# Side-chain changes in a minibinder against a RES domain protein

The surface covered by this binder consisted of an exposed strand edge, the face of a neighboring helix and the loops around them. It belongs to a RES domain-containing protein from Hyphomicrobiales. The 76-residue minibinder paired its first strand with that edge and laid two helices against the adjoining surface. All structures and outcomes here were computed, and none was measured in a lab.

Target sequence: MKWQGIAYRAHDPRWSWAPLSGEGARLHGGRFNPKGRAALYLALTIEGMFLEMGHGFGHRLDPVTVVSYAIDMDGLVDLRTESARRDAGVTFDDMAASWMLDRAEGREPASWTIARRLIATGATGALVPSFANGGYGQMANLVLWNWSKGVEVIDPQRRLPQNPSSWE

Starting binder: GKLKKMSGEVTFVDEPNEEEVKAVKEYIKRIYEMAEGMDDDGKLFMELAALILKELLKKMKGKDLVTVKATHTREV

Backbone model:
């Protein structure tokens, strides 16, 4: 499908000089990418972004830089509704399963199998429901596997750091 | 029954335009609604997020990155 809109990502400020980088996901893996595959995870709303940042912080949220992205993309697969998931041959439970627990126990996450299949059919990314606790169930995120076109950082005054050394 | 406290620091790349201001106000409302269904730690975090967005709306005249610092305390 074609999709246009604004999406958001919270960055560690030390990495905000490369807001289009998928290296963190490539190095560590994510719900919809195995280690070795770059991916870009974006929230479709600011409140969804905060929900995804989650918990476990004690008395302080580590500093983050919020970057906005203008999205104008083709080739997305919609997985936000039950009927869309049925059409794609995907279940909510397979996407929602704990990918981190599966990895820790030596099992391949079902969400990685889903991602590989969609990528093999030519998908550039997917619109997915949020899997964070306490959401409205209508919250959605965007995962991108190929963002060579259709993604632009909204930074018209070039306020983001331009290279790693400018961070210091 | 104790007080729990959380602080945060969030930097925004640009100040919001008129449409984004409107959206941010709606996000604040939705964040409070989301917090109602959470445990105390989740409420503390999401309420902090709402305060950060409220402070962003106050600082709408940035020549540089807009950095917001906030502390929220909640009785649990």
């Amino acid at each position: 499908m074609k999709w246009q809109g604004i999406a958001y990502r919270a960055h560690d400020p030390r990495w905000s000089w490369a807001p289009l980088s998928g290296e963190g996901a490539r190095l560590h893996g994510g719900r919809f990418n195995p280690k070795g595959r770059a991916a870009l995870y974006l929230a479709l709303t600011i409140e969804g972004m905060f929900l995804e940042m989650g918990h476990g912080f004690g008395h302080r949220l580590d500093p983050v830089t919020v970057v906005s992205y203008a999205i104008d993309m083709d080739g997305l697969v919609d997985l936000r509704t039950e009927s869309a998931r049925r059409d794609a041959g995907v279940t909510f439970d397979d996407m929602a399963a704990s990918w981190m627990l599966d990895r820790a126990e030596g099992r391949e996450p079902a969400s990685w199998t889903i991602a590989r299949r969609l990528i093999a059919t030519g998908a550039t990314g997917a619109l997915v429901p949020s899997f964070a606790n306490g959401g409205y169930g209508q919250m959605a995120n965007l995962v991108l596997w190929n963002w060579s076109k259709g993604v632009e950082v909204i930074d018209p005054q070039r306020r983001l750091p331009q290279n790693p050394s400018s961070w210091e | 029954g104790k007080l729990k406290k959380m602080s945060g620091e969030v930097t925004f790349v640009d100040e919001p335009n008129e449409e984004e201001v409107k959206a941010v106000k709606e996000y604040i409302k939705r964040i409070y609604e989301m917090a109602e269904g959470m445990d105390d730690d989740g409420k503390l975090f999401m309420e902090l997020a709402a305060l950060i967005l409220k402070e962003l709306l106050k600082k709408m005249k940035g020549k540089d990155l807009v950095t917001v610092k906030a502390t929220h305390t909640r009785e649990v």

Each mutant was made from the best design so far, called the parent, and compared with it. Target residues are marked as such, and all others belong to the binder.

## F45I+D64Y

F45I+D64Y sent predicted binding sharply downward. In the parent, F45 on the second helix rested against target F50, M53 and L61, while D64, in a loop, only grazed target R159. The mutant could not be placed reliably on the target. A shorter, branched isoleucine may have filled the hydrophobic patch poorly, but this pair could not show which change was responsible.

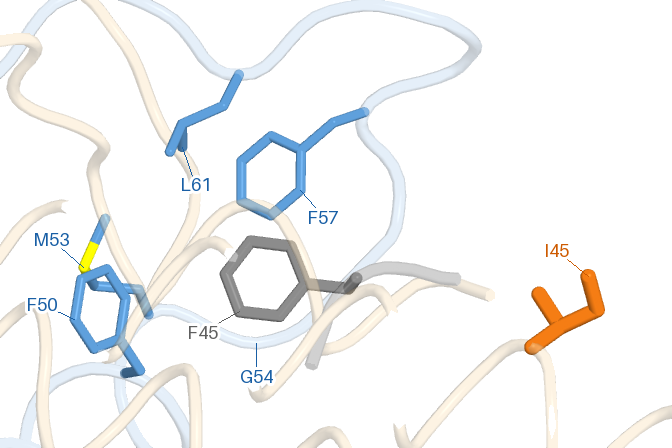
F45I overlaid on the parent's pose near target F50, M53 and L61, with the old side chain gray, the new one orange and target residues blue. Each close-up shows one of several predicted models, with close polar atoms joined by dashes; some don't hold up in repeat predictions, and the text doesn't count them.

## L53A

Carrying L53A, the modelled complex appeared less stable than the parent. L53 had reached from the second helix to target I46 and F50, and with alanine no dependable pose emerged. A methyl group was probably too short to cover those nonpolar side chains.

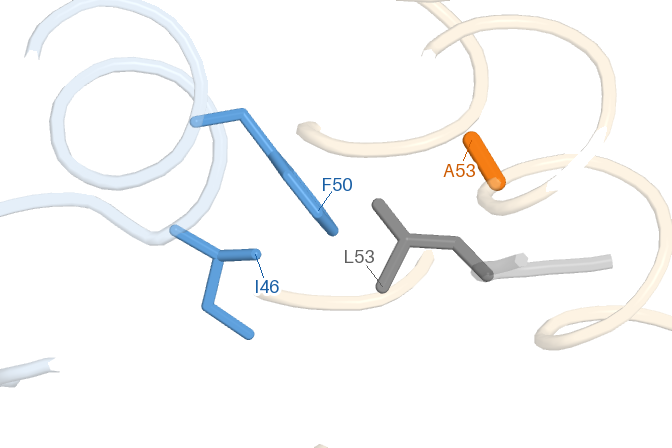
L53A beside target I46 and F50.

## A49V

A49V, compared with the parent, was predicted to roughly preserve affinity. Both alanine and valine at this second-helix position touched target F50. V10 gained contact with target F50, while M46 and L53 lost it and F45 left target M53. The extra bulk seemed to redistribute the packing without improving it, and the starting design remained the parent.

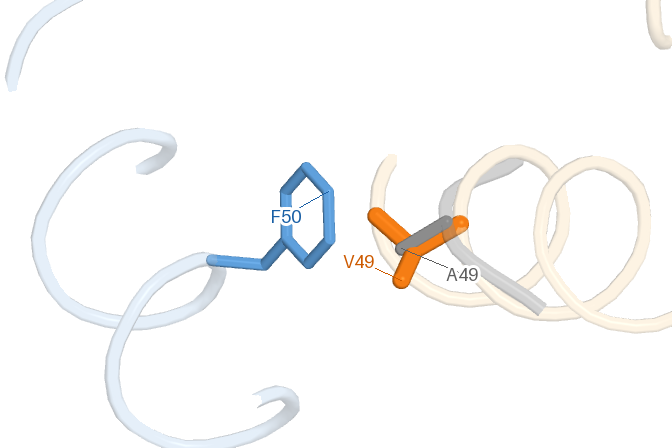
A49V next to target F50.

## E20F

With E20F, the binder's predicted hold on the target tightened greatly. Neither glutamate nor phenylalanine at this first-helix position touched the target consistently, so direct contact did not explain the gain.

Elsewhere, D14 formed a hydrogen bond to target S68, Y27 formed one to target Y8, and M6 met target L61, while M46 left target F50. The change may have altered how the binder settled on the site. E20F was carried forward in the new parent.

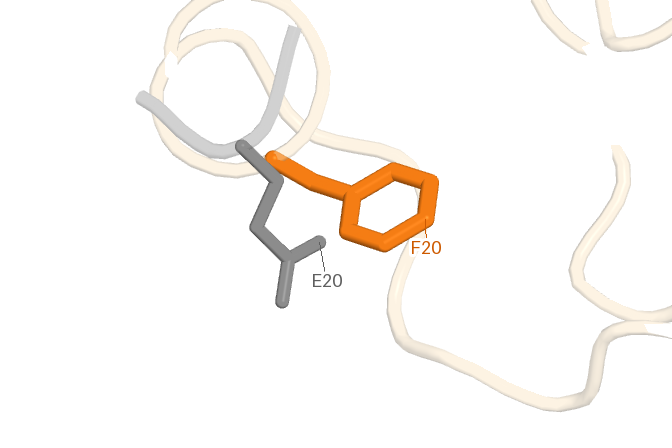
E20F, with no target residue near enough to be drawn.

## K5E+E9Q

K5E+E9Q was predicted to be strongly detrimental to binding relative to the parent. Both positions lay on the first strand. K5 had only skimmed target H59, and E5 similarly skimmed target G58 and H59. Q9 kept the backbone hydrogen bond to target V64 but lost the packing against target P63, while V10 picked up target V66. Either the lost packing or the rearranged charges could have mattered.

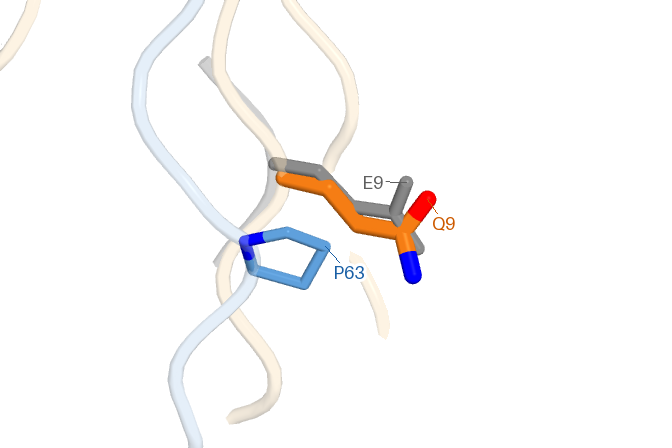
E9Q beside target P63.

## V13A

For V13A, the direction of predicted binding was steeply downward. V13, at the end of the first strand, had hydrogen-bonded through its backbone to target V66 and nestled against target D155 and L160. Alanine kept all of this except the contact with target D155.

Farther off, M6 lost target R60 and L61 and D64 lost target Q157, although K63 gained a backbone hydrogen bond to target R159. Valine's branched side chain, which also favors strand structure, probably helped seat the whole strand.

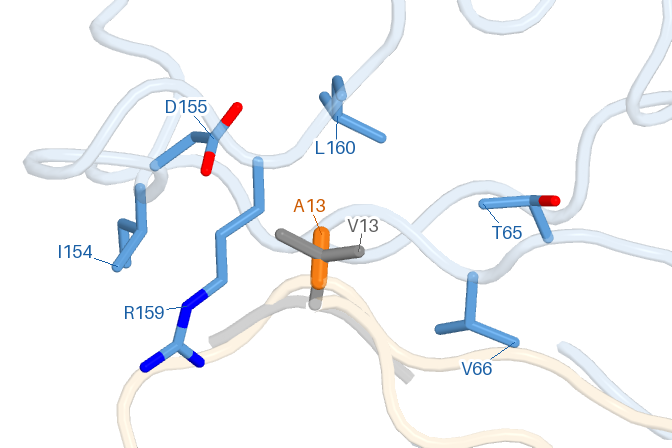
V13A among target V66, D155, R159 and L160.

## M6L

The complex carrying M6L appeared about as stable as the parent in the prediction. Like methionine, leucine on the first strand lay against the target loop at H59, R60 and L61. V10 gained target V66 and L53 lost target I46. A nonpolar side chain of similar size seemed to do the same job, and the parent kept M6.

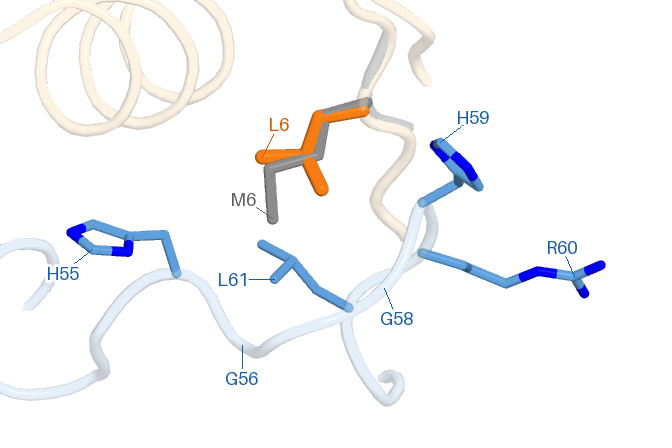
M6L against the target loop containing H59, R60 and L61.

## M6F

M6F was expected to leave affinity close to the parent's. The ring retained target H59, R60 and L61 and also reached target G58, while M34 lost target L51 and L53 lost target I46. This loop apparently accepted several hydrophobic shapes without rewarding extra size, and the change was not kept.

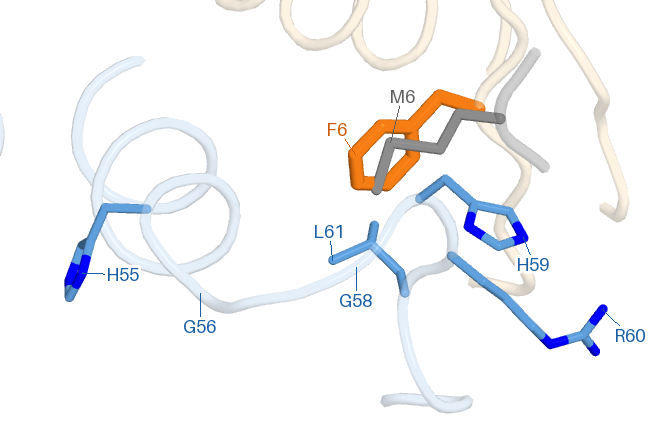
M6F beside target G58, H59, R60 and L61.

## T11Y

With T11Y, the modelled grip on the target loosened considerably. Tyrosine preserved threonine's backbone hydrogen bonds to target V64 and V66 and its contact with target T65, and it extended to target W167. New hydrogen bonds linked V13 to target R159 and E15 to target Q157.

However, Y27 lost its hydrogen bond to target Y8, and D64 no longer lay against target Q157 and R159. A large ring in the middle of the paired strand may have nudged the binder away from a better fit.

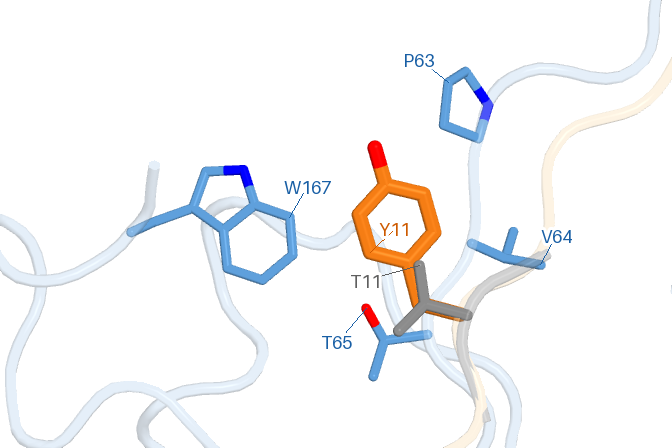
T11Y near target V64, T65 and W167.

## I31H+M34R

Relative to the parent, I31H+M34R was computed to be very harmful to binding. On the first helix, I31 had leaned on target E47, and M34 on target E47, L51 and M139. H31 made no lasting contact. R34 formed a salt bridge with target E47 and a hydrogen bond to target Q138, but gave up target L51 and M139.

Y27 also lost target Y8 and M6 lost target L61, although F20 reached target Y8 and I46, and M46 reached target L51. Polar groups must shed water to pair up, so the new bonds may not have repaid the lost nonpolar packing. Neither change was tested alone.

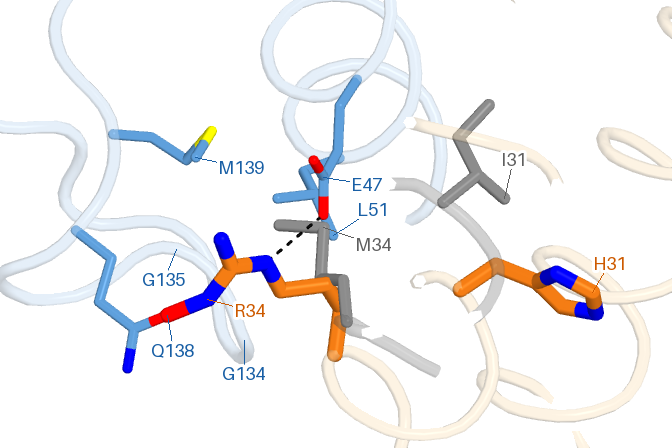
I31H+M34R near target E47, L51, Q138 and M139.

## A49V+D64Y

A49V+D64Y moved predicted binding strongly upward. Position 49 still touched target F50. D64 had lain against target Q157 and R159, forming a salt bridge with the latter, whereas Y64 rested on target P156 and Q157. V10 gained target F50, E15 gained target P156, and L53 lost target I46.

Aromatic rings often stack well on proline, which could outweigh an exposed salt bridge. A49V had been neutral in an earlier background, which pointed toward the tyrosine without proving its role. Both changes joined E20F in the new parent.

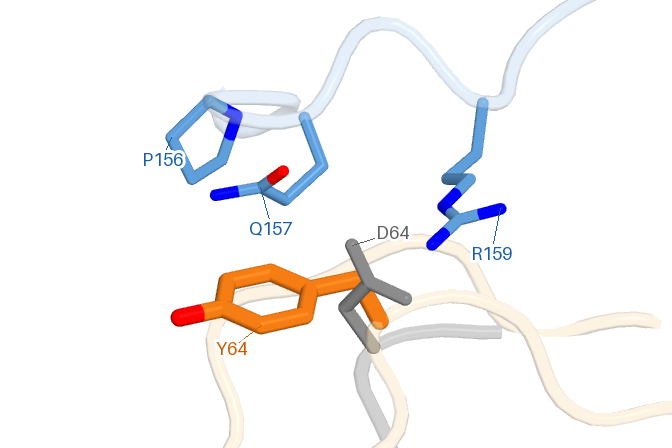
D64Y beside target P156, Q157 and R159.

## F45G

Carrying F45G, the predicted complex looked far less stable than the parent. F45 had covered target F50 and G54, and the glycine mutant had no trustworthy placement. Glycine both removes the ring and tends to destabilize helices. The result was consistent with a need for a large hydrophobic side chain here, as was the earlier mutant containing F45I.

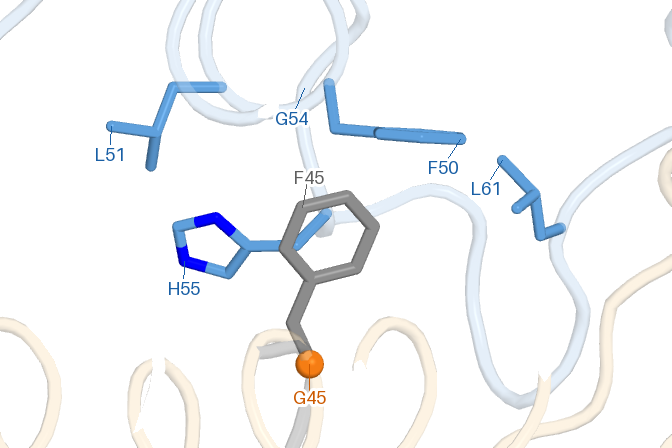
F45G overlaid on the parent's pose near target F50, L51 and G54.

## Y64G

Y64G was predicted to reduce affinity far below the parent's. The packing against target P156 and Q157 disappeared, and glycine merely brushed target R159. Hydrogen bonds from the V13 backbone to target V66 and from D14 to target S68 were also lost, though L53 regained target I46. A bare, more flexible loop may have let the end of the paired strand lift away.

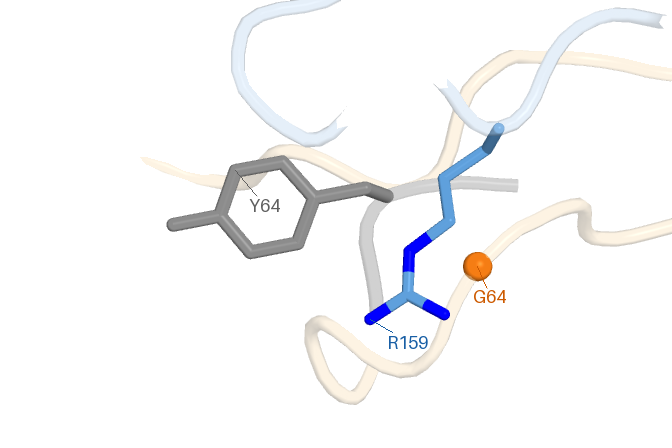
Y64G near target R159, with the parent overlaid on the mutant's pose.

## E9Y

With E9Y, the binder's computed hold slackened markedly. Tyrosine maintained the backbone hydrogen bond to target V64 but lost glutamate's contact with target P63, and no other contact changed. So small a difference explained the large drop poorly. Losing the negative charge may have contributed, although E9 had shown no salt bridge to the target.

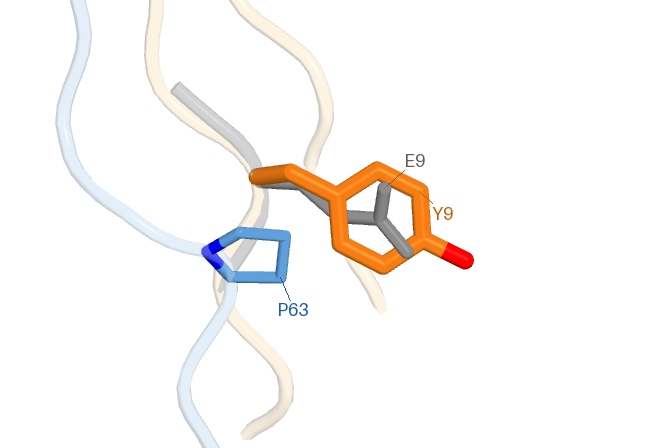
E9Y next to target P63.

## Y64D

Y64D was expected to be detrimental to binding relative to the parent. Aspartate recovered the salt bridge with target R159 and touched target Q157, but it gave up target P156. L53 regained target I46.

Because V49 stayed in place, this reversal isolated position 64 and showed that tyrosine contributed to the earlier predicted gain. The drop was milder than with glycine, plausibly because aspartate still offered the target loop some contact.

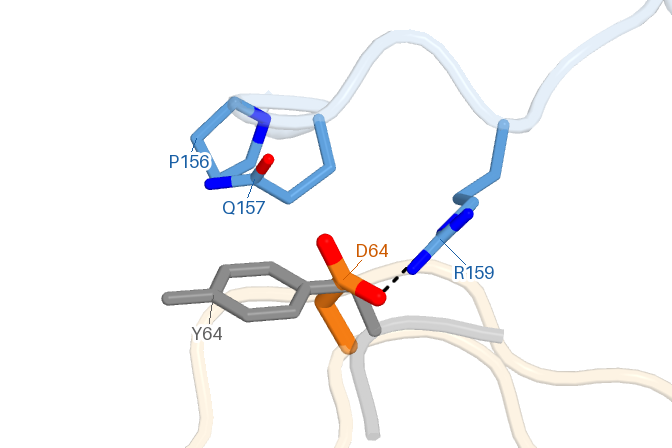
Y64D beside target P156, Q157 and R159.

## E9H+T11I

For E9H+T11I, predicted binding fell a long way. H9 retained contact with target P63, and I11 kept target T65 while adding target P13. The backbone pairing with target V64 and V66 survived, and the only loss was the packing of R30 against target E47. These contacts did not account for the result. Removing glutamate's charge or threonine's hydroxyl could have been the cause.

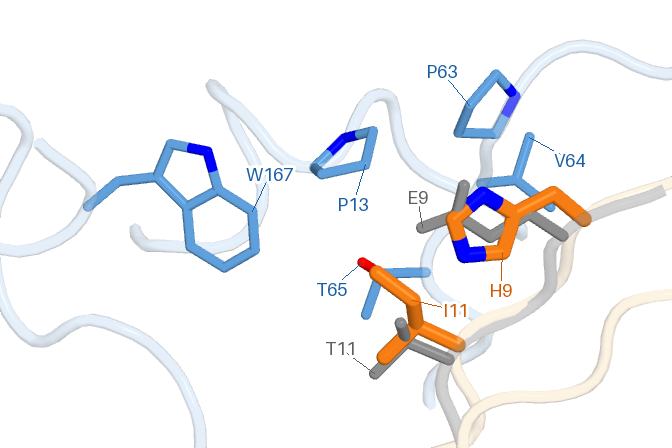
E9H+T11I near target P13, P63, V64 and T65.

## E9M+E15Y

Carrying E9M+E15Y, the modelled complex appeared much less stable than the parent. M9 kept the contact with target P63 and the backbone bond to target V64. Y15, in the loop after the strand, touched target P156 as glutamate had. M6 gained target G58 and L53 gained target I46.

Again the contacts offered no explanation. Every mutant lacking E9 fared far worse, even those that still touched target P63, which suggested a role for its charge. Only E9Y tested that position alone, however.

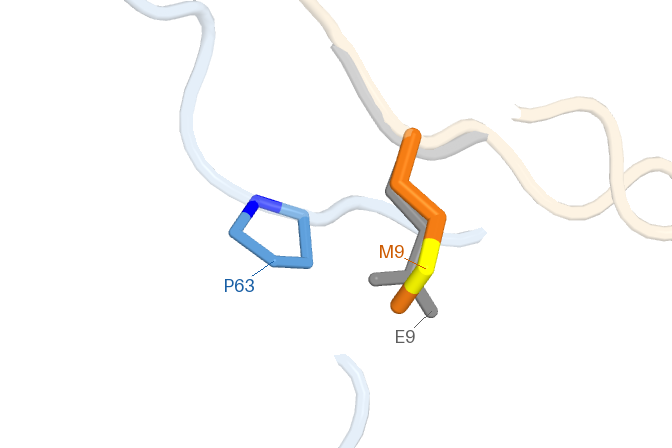
E9M beside target P63.

## The best design and what the target favored

The best design was E20F+A49V+D64Y. It was predicted to bind far better than the start, and its interface was modelled with confidence.

Final binder: GKLKKMSGEVTFVDEPNEEFVKAVKEYIKRIYEMAEGMDDDGKLFMELVALILKELLKKMKGKYLVTVKATHTREV

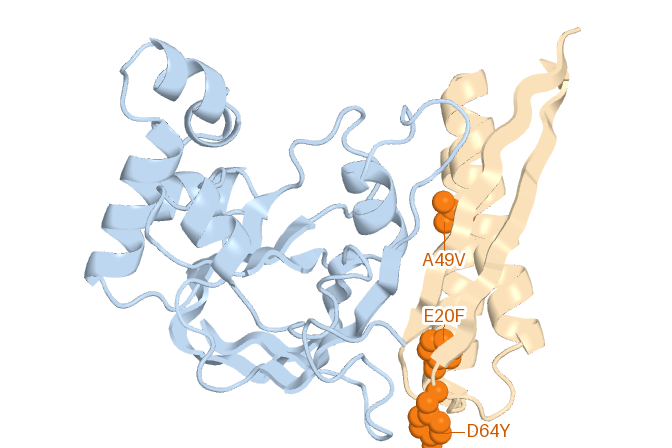
The final complex, with the target pale blue, the binder pale orange and the side chains changed by E20F+A49V+D64Y as orange spheres.

The predictions favored a binder strand whose backbone, at S7, E9, T11 and V13, paired with target H59, L61, V64 and V66. Pairing alone was not enough: the preferred side chains were glutamate at 9, compact threonine at 11 and valine at 13. Position 6 accepted methionine, leucine or phenylalanine about equally.

Against the target helix, the predictions favored hydrophobic coverage, with F45 on target F50, a small nonpolar residue at 49, and leucine over alanine at 53, at least in the starting design. Nonpolar I31 and M34 fared better than the polar pair tried. Around this patch, the best design had R30 paired with target E47 and Y27 hydrogen-bonded to target Y8. Tyrosine at 64 suited target P156 and Q157, and phenylalanine at 20 was strongly preferred to glutamate despite lacking a steady contact.

The predictions argued against trimming positions 13, 45, 53 or 64 to alanine or glycine, replacing E9, or putting a bulky ring at 11. They also argued against choosing a change just for an added contact or salt bridge, since several mutants gained one and were still predicted to bind more weakly.